The target is topoisomerase II from Nitrincola, possibly a single domain of it.

Target sequence: MHYVIIDLAISRDEYMKYYRGQAVQISSRARDGRIVRLPASVMRQFITLSGLRGSFAVYYDEHGRLQQIDRLS

Starting nanobody, numbered sequentially along the chain: QVQLQESGGGSVQAGGSLKLSCAASGRTSSINYMGWFRQAPGQDREFVATISRGGSTYYADSVKGRFTISRDNAKNTGYLQMNSLKPEDTAVYYCAADVSSDDSVIVDYDYWGQGTQVTVSS

Predicted structure:
């Protein structure tokens, strides 16, 4: 099981654009410099009135497929 | 299966501009992200910018506002417009291509060019 850490600070208004528009992916640069791309739906559980904010561990298998996301902070 | 060739490097005075190109050949339909990295002597290779097939862009903080990445999918060529160059931008610039599937949450650069030297003098 592999993982990367991403730090997100997406306002609530910005996050809602993913659901109003055609794009369904959130993309972010991980701490190790690689680009992480996630279906916006998998981050829904972490949304607050402040938007999508925090540090997250994104776990993936040897084929790069998402396994689990944990909020770290 | 994918070959990348950089061009457009050279020497320029501080404040000047250069435009790098990255020509891709082979199984180019599999390329999702095209990215640029750089490495100065004695330093680790550093991310500069990347662009997806759909046009989404990401930049390192050190180049935001000065560098613009673009690509021409019909020509299988990526570009890096570098403006307001500083001596700190001196490095070998590498083009890289990600061929991971849409199911992958990680952009991994599977293919790399040989690099092109950019030198910015004060």
């Amino acid at each position: 099981m592999h993982y990367v850490i991403i730090d997100l600070a997406i306002s609530r208004d910005e996050y809602m654009k993913y659901y109003r528009g055609q794009a369904v992916q959130i993309s972010s640069r991980a701490r190790d410099g690689r680009i992480v791309r996630l279906p916006a739906s998998v981050m829904r559980q972490f949304i607050t009135l402040s938007g999508l904010r925090g540090s997250f561990a994104v776990y993936y298998d040897e084929h790069g497929r998402l396994q689990q996301i944990d909020r770290l902070s | 299966q994918v070959q990348l060739q950089e061009s457009g490097g050279g020497s320029v005075q501080a404040g000047g501009s250069l435009k790098l190109s990255c020509a891709a050949s082979g199984r180019t339909s599999s390329i999702n992200y095209m990215g640029w990295f750089r490495q100065a002597p004695g330093q680790d290779r550093e991310f500069v910018a990347t662009i997806s097939r759909g046009g989404s862009t990401y930049y390192a903080d050190s180049v935001k506002g000065r560098f613009t990445i673009s690509r021409d999918n019909a020509k299988n060529t990526g570009y890096l417009q570098m403006n307001s160059l500083k001596p700190e931008d001196t490095a070998v610039y590498y083009c890289a291509a990600d061929v991971s599937s849409d199911d992958s949450v990680i952009v991994d650069y599977d293919y790399w060019g040989q690099g092109t030297q950019v030198t910015v003098s004060s």

All structures and outcomes here were computed from predicted interfaces, and none was measured.

## Round 1: CDR3 aspartates

D98F+D103N ranked lower than the starting design, the first incumbent. The mutations removed negative charges from the binder's CDR3. Neither design could be placed reliably on the target, so contacts could not explain the difference.

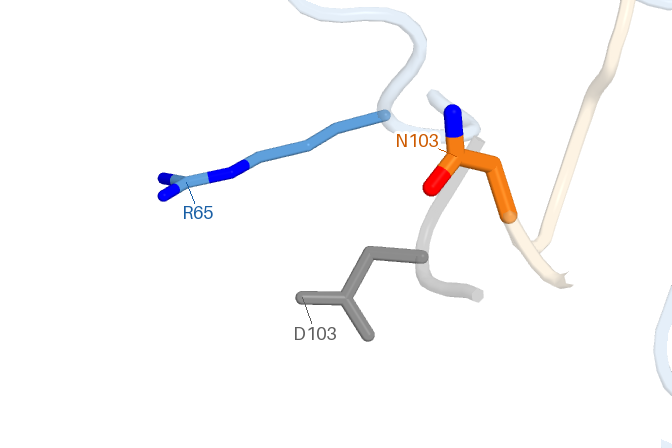
D103N near target R65, with the old side chain gray, the new one orange and the target's residues blue. These views use one predicted model apiece and draw its polar contacts as dashes; the text follows the consensus of the predictions, so the two can differ.

## Round 2: Smaller CDR3 side chains

V105A+I106T+D108T was inferior by the score. It reduced hydrophobic bulk in CDR3 and removed a charge, but the binding mode remained uncertain.

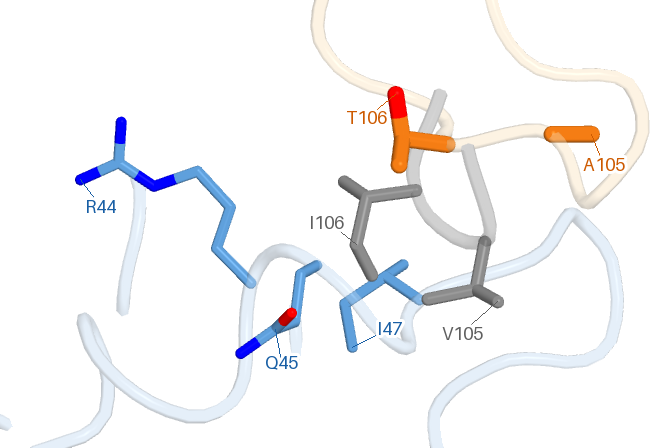
V105A and I106T with target R44, Q45 and I47, the old binder laid onto the new pose.

## Round 3: Positions 50 and 109

With T50I+Y109R, the modelled interaction got weaker. CDR2 became more hydrophobic and CDR3 traded a ring for a positive charge, without a dependable interface emerging.

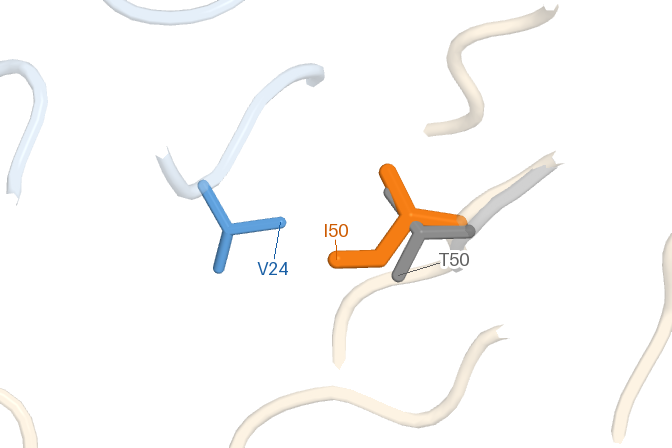
T50I near target V24, the old binder laid onto the new pose.

## Round 4: Hydroxyls in CDR3

S104T+V107S ranked below the incumbent. Binder position 104 gained a methyl group and position 107 turned polar, but there were no trustworthy contacts to interpret.

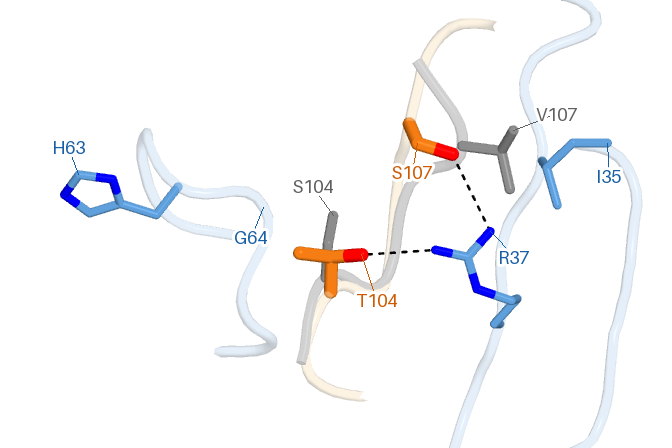
S104T and V107S with target I35, R37, H63 and G64.

## Round 5: Larger CDR3 side chains

V107I+D108W proved inferior by the score. Extra hydrophobic surface in this part of CDR3 did not settle the binder's position on the target.

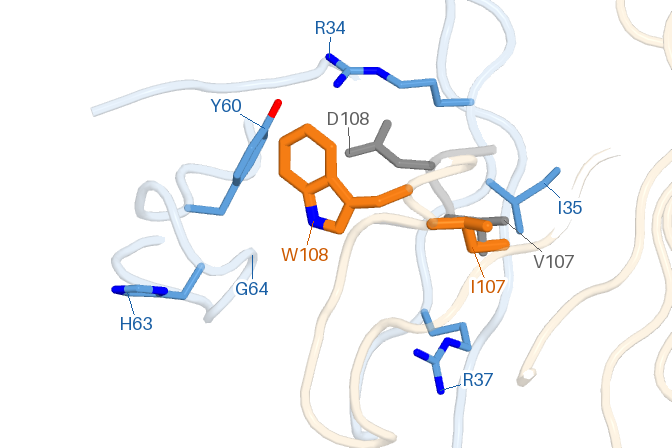
V107I and D108W with target R34, I35, R37, Y60, H63 and G64.

## Round 6: CDR1 and CDR3

Y33R+S100T+V107I weakened the modelled interaction. An aromatic residue in CDR1 became positively charged and the CDR3 side chains grew by a carbon each, yet the placement stayed unresolved.

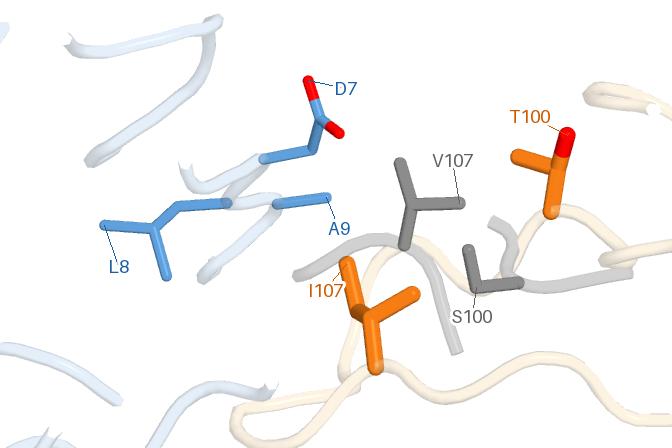
V107I and S100T with target D7, L8 and A9, the old binder laid onto the new pose.

## Round 7: Proline in CDR1

N32P+S104T+I106V ranked lower. Proline restricts the backbone, while the CDR3 mutations were conservative, but no reliable structure showed which mattered. The starting design was still the incumbent.

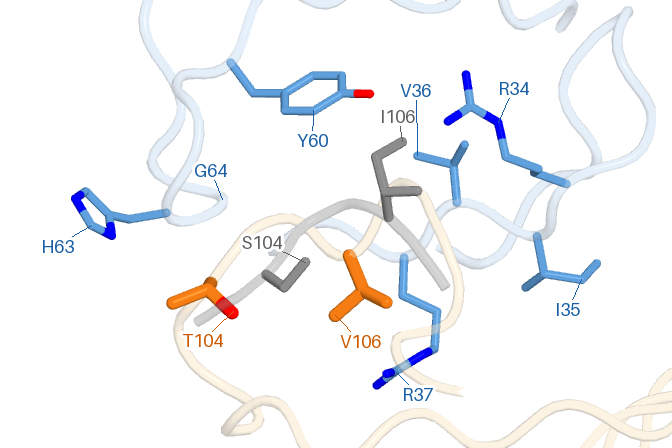
I106V and S104T with target R34 to R37, Y60, H63 and G64.

## Round 8: Aromatics at 58 and 103

Y58F+D103W ranked far higher and became the incumbent. For the first time, the complex was predicted with confidence. In the binder's CDR2, F58 lay against the target's strand residues S27, S28 and I35. In CDR3, W103 rested on the target loop formed by H63, G64 and R65.

Tryptophan offers a broad, flat surface that can cover backbone and the long side chain of an arginine, which a small, charged aspartate cannot do. That may have helped anchor CDR3, although the effects of the two mutations could not be separated.

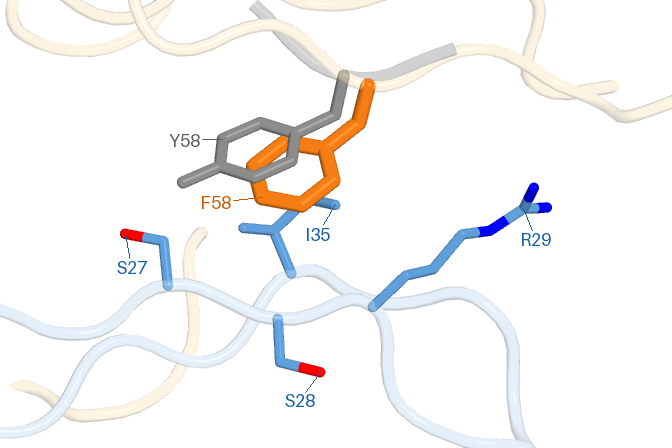
Y58F with target S27, S28, R29 and I35.

## Round 9: Positions 50 and 106

T50M+I106W made the modelled interaction much weaker. In the incumbent, the binder's T50 touched target I35, and its I106 nestled against target V4, R34 and Y60. With longer or bulkier side chains at both positions, the binding mode became uncertain again. Crowding was a plausible cause, but either mutation could have been responsible.

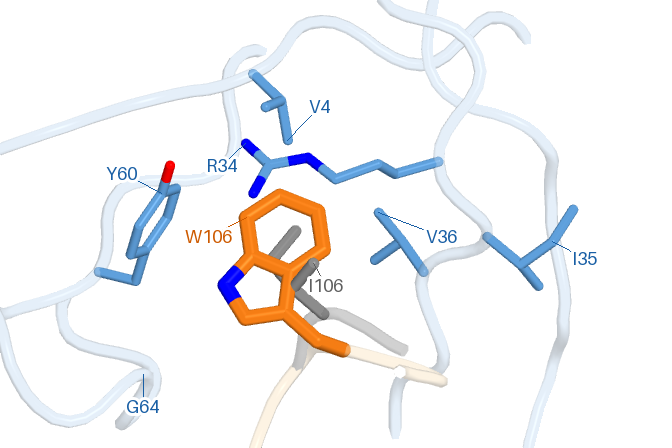
I106W with target V4, R34, I35, V36, Y60 and G64.

## Round 10: Leucine at 58

F58L+S101D ranked about level with the incumbent and was not kept. The binder's L58 preserved the contacts with target S27, S28 and I35 and added R29, suggesting that a sizeable aliphatic side chain could stand in for the ring. D101, like the serine before it, only grazed target R37 and formed no salt bridge.

Nearby, the binder's Y33 shifted from target I35 to R37, while its F47 gained contact with I35 and its T50 lost it. The rearrangement brought no clear net benefit.

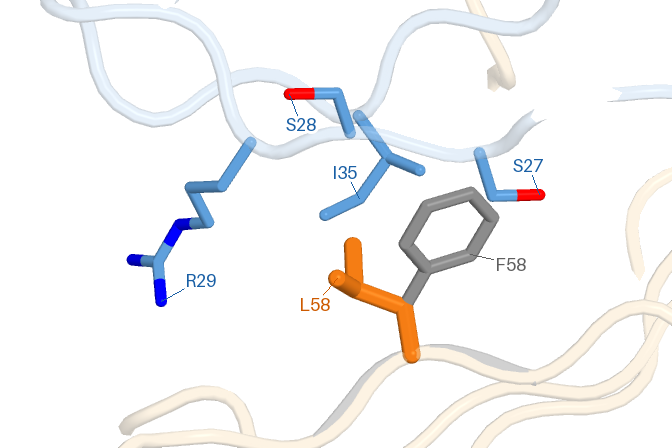
F58L with target S27, S28, R29 and I35, the old binder laid onto the new pose.

## Round 11: Positions 33 and 102

Y33F+D102S was superior by the score and was carried forward. In CDR1, Y33 had hydrogen-bonded to target S27 and leaned against I35. F33 kept the hydrophobic contact but lacked the hydroxyl for the bond. In CDR3, D102 had only brushed target Q25, and S102 made no persistent contact.

These contacts did not explain the gain. One possibility was that fewer polar groups had to shed water on binding.

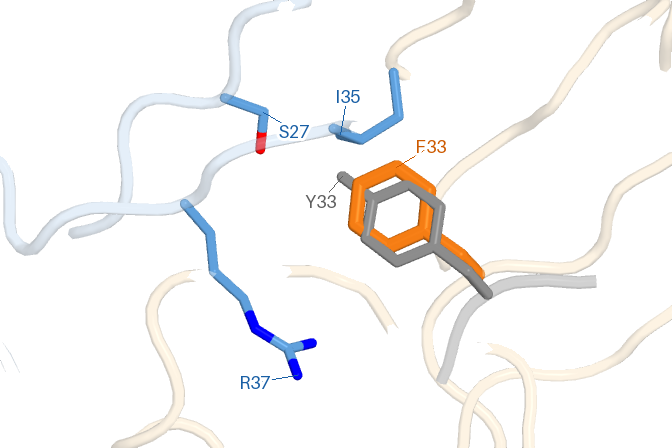
Y33F with target S27, I35 and R37.

## Round 12: Positions 58 and 101

F58Y+S101N left the modelled interaction essentially unchanged, and the incumbent stayed. The binder's Y58 retained the phenylalanine's contacts, reached target R29, and hydrogen-bonded to the side chain of S27 and the backbone of S27 and S28. N101 remained at the fringe of target R37.

The new hydrogen bonds may have done little more than repay the cost of taking the hydroxyl out of water. The round also showed that the original tyrosine was compatible with a well-defined complex.

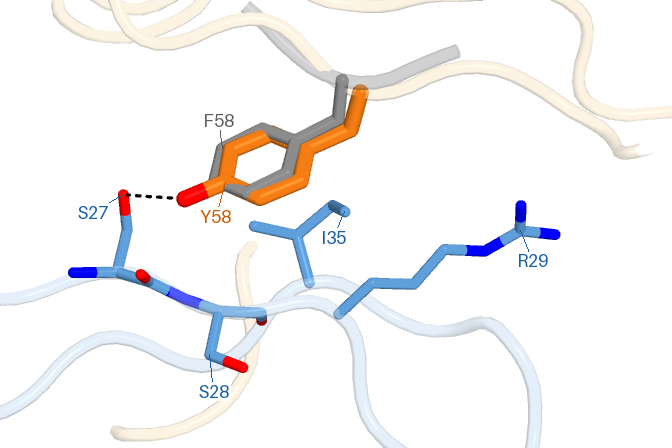
F58Y with target S27, S28, R29 and I35.

## Round 13: Positions 58, 100 and 104

With F58Y+S100R+S104Y, the modelled interaction got much stronger, and this design became the incumbent. The binder's Y58 made the same contacts as in round 12. R100, like the serine it replaced, had only a marginal contact with target R37. Y104 kept the backbone hydrogen bond that S104 had made to R37, and its ring added packing against target G64 and R65.

Elsewhere, the binder's N32 gained a hydrogen bond to target Q25, F33 met R37, and S102 met P39. Contacts were lost between binder F47 and target R29, binder V105 and target L38, and binder I106 and target V4.

Since F58Y had brought no gain alongside S101N, fuller coverage of the target loop by Y104 was an attractive explanation. However, no variant isolated it from S100R or from the combination.

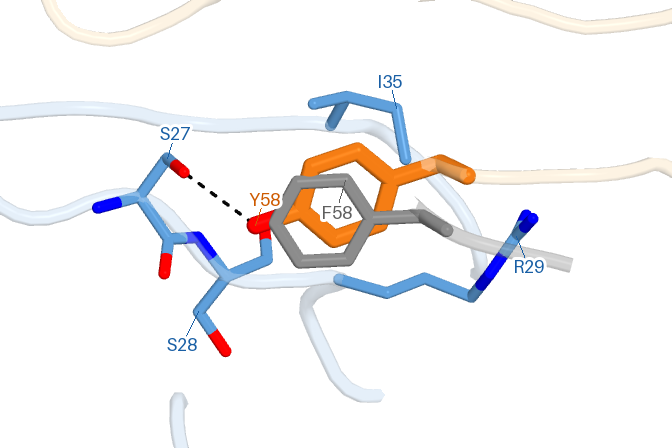
F58Y with target S27, S28, R29 and I35.

## Round 14: Positions 52 and 107

S52L+V107F ranked far lower. The binder's S52 in CDR2 had lain just within reach of target Q25. Its V107 had formed a main-chain hydrogen bond with target I35 while fitting against I35, V36 and R37. The variant could no longer be positioned reliably.

Valine favors the extended backbone needed for such strand pairing. A phenyl ring might have disturbed that fit, though the larger leucine at 52 could also have interfered.

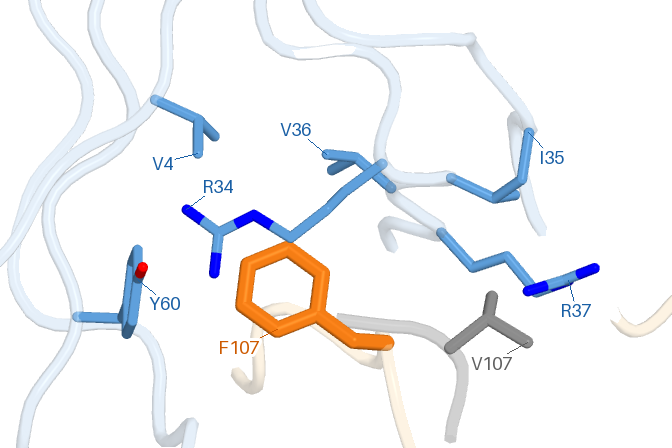
V107F with target V4, R34 to R37 and Y60.

## Round 15: Positions 58 and 98

Y58G+D98S was far inferior by the score. Glycine removed the binder side chain that had covered target S27, S28, R29 and I35 and supplied hydrogen bonds there. Serine removed the charge with which the binder's D98 had formed a salt bridge to target R37. The prediction lost its defined interface, plausibly because CDR2 and CDR3 each gave up an anchor, but their shares were unknown.

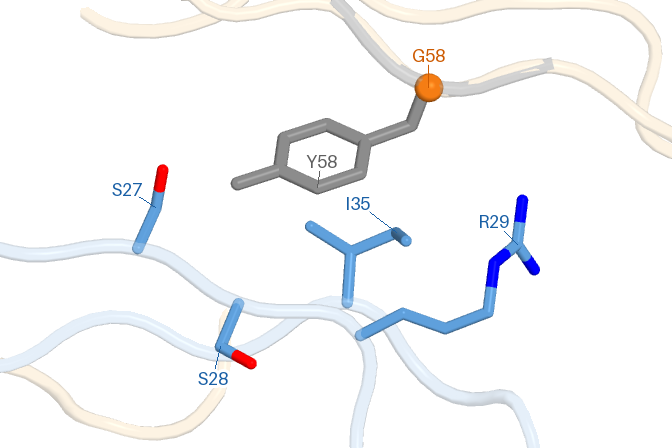
Y58G with target S27, S28, R29 and I35, the variant laid onto the earlier design's pose.

## Round 16: Positions 105 and 106

V105Y+I106L sharply weakened the modelled interaction. The binder's V105 had sat among target V36, V58, Y60 and L66, with main-chain hydrogen bonds to R37 and G64. Its I106 had rested against target R34 and Y60. After the mutations, no dependable binding mode remained.

Tyrosine may have been too large for the valine's hydrophobic niche. Both mutations also removed the beta branching that suits an extended chain, so neither could be singled out.

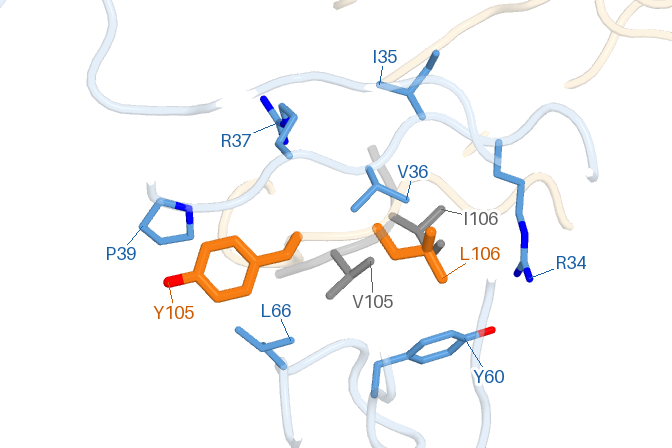
V105Y and I106L with target R34 to R37, P39, Y60 and L66.

## What the target favors

The round 13 design was the best overall, ranking far higher than the start with a confidently predicted interface. It carried Y33F+S100R+D102S+D103W+S104Y, while position 58 had returned to tyrosine.

Final sequence: QVQLQESGGGSVQAGGSLKLSCAASGRTSSINFMGWFRQAPGQDREFVATISRGGSTYYADSVKGRFTISRDNAKNTGYLQMNSLKPEDTAVYYCAADVRSSWYVIVDYDYWGQGTQVTVSS

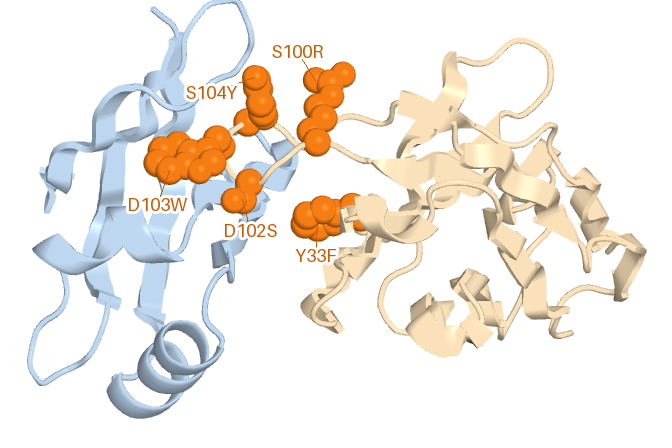
The final complex, with the target pale blue, the binder pale orange and side chains that differ from the start as orange spheres.

The predictions favor a CDR3 that pairs its backbone with the target strand from I35 to R37, with compact, beta-branched hydrophobic residues at binder positions 105 to 107. They also favor large aromatics just before this stretch. In the final model, the binder's Y104 covered target G64 and R65, while W103 contacted target P39, V42, R65 and L66 and made a main-chain hydrogen bond to L66.

Around this core, the preferred binder keeps D98 to pair with target R37, F33 against target I35 and R37, and N32 bonded to target Q25. Binder position 58 appears to need a substantial side chain, whether tyrosine, phenylalanine or leucine, and the backbone of neighboring Y59 bonds to target R29. Binder position 101 seems tolerant of small polar residues.

The predictions argue against bulky replacements at binder positions 105 to 107, enlarging 50 or 52, and stripping the side chain at 58 or the charge at 98. Each of these warnings rests on mutations tested in combination.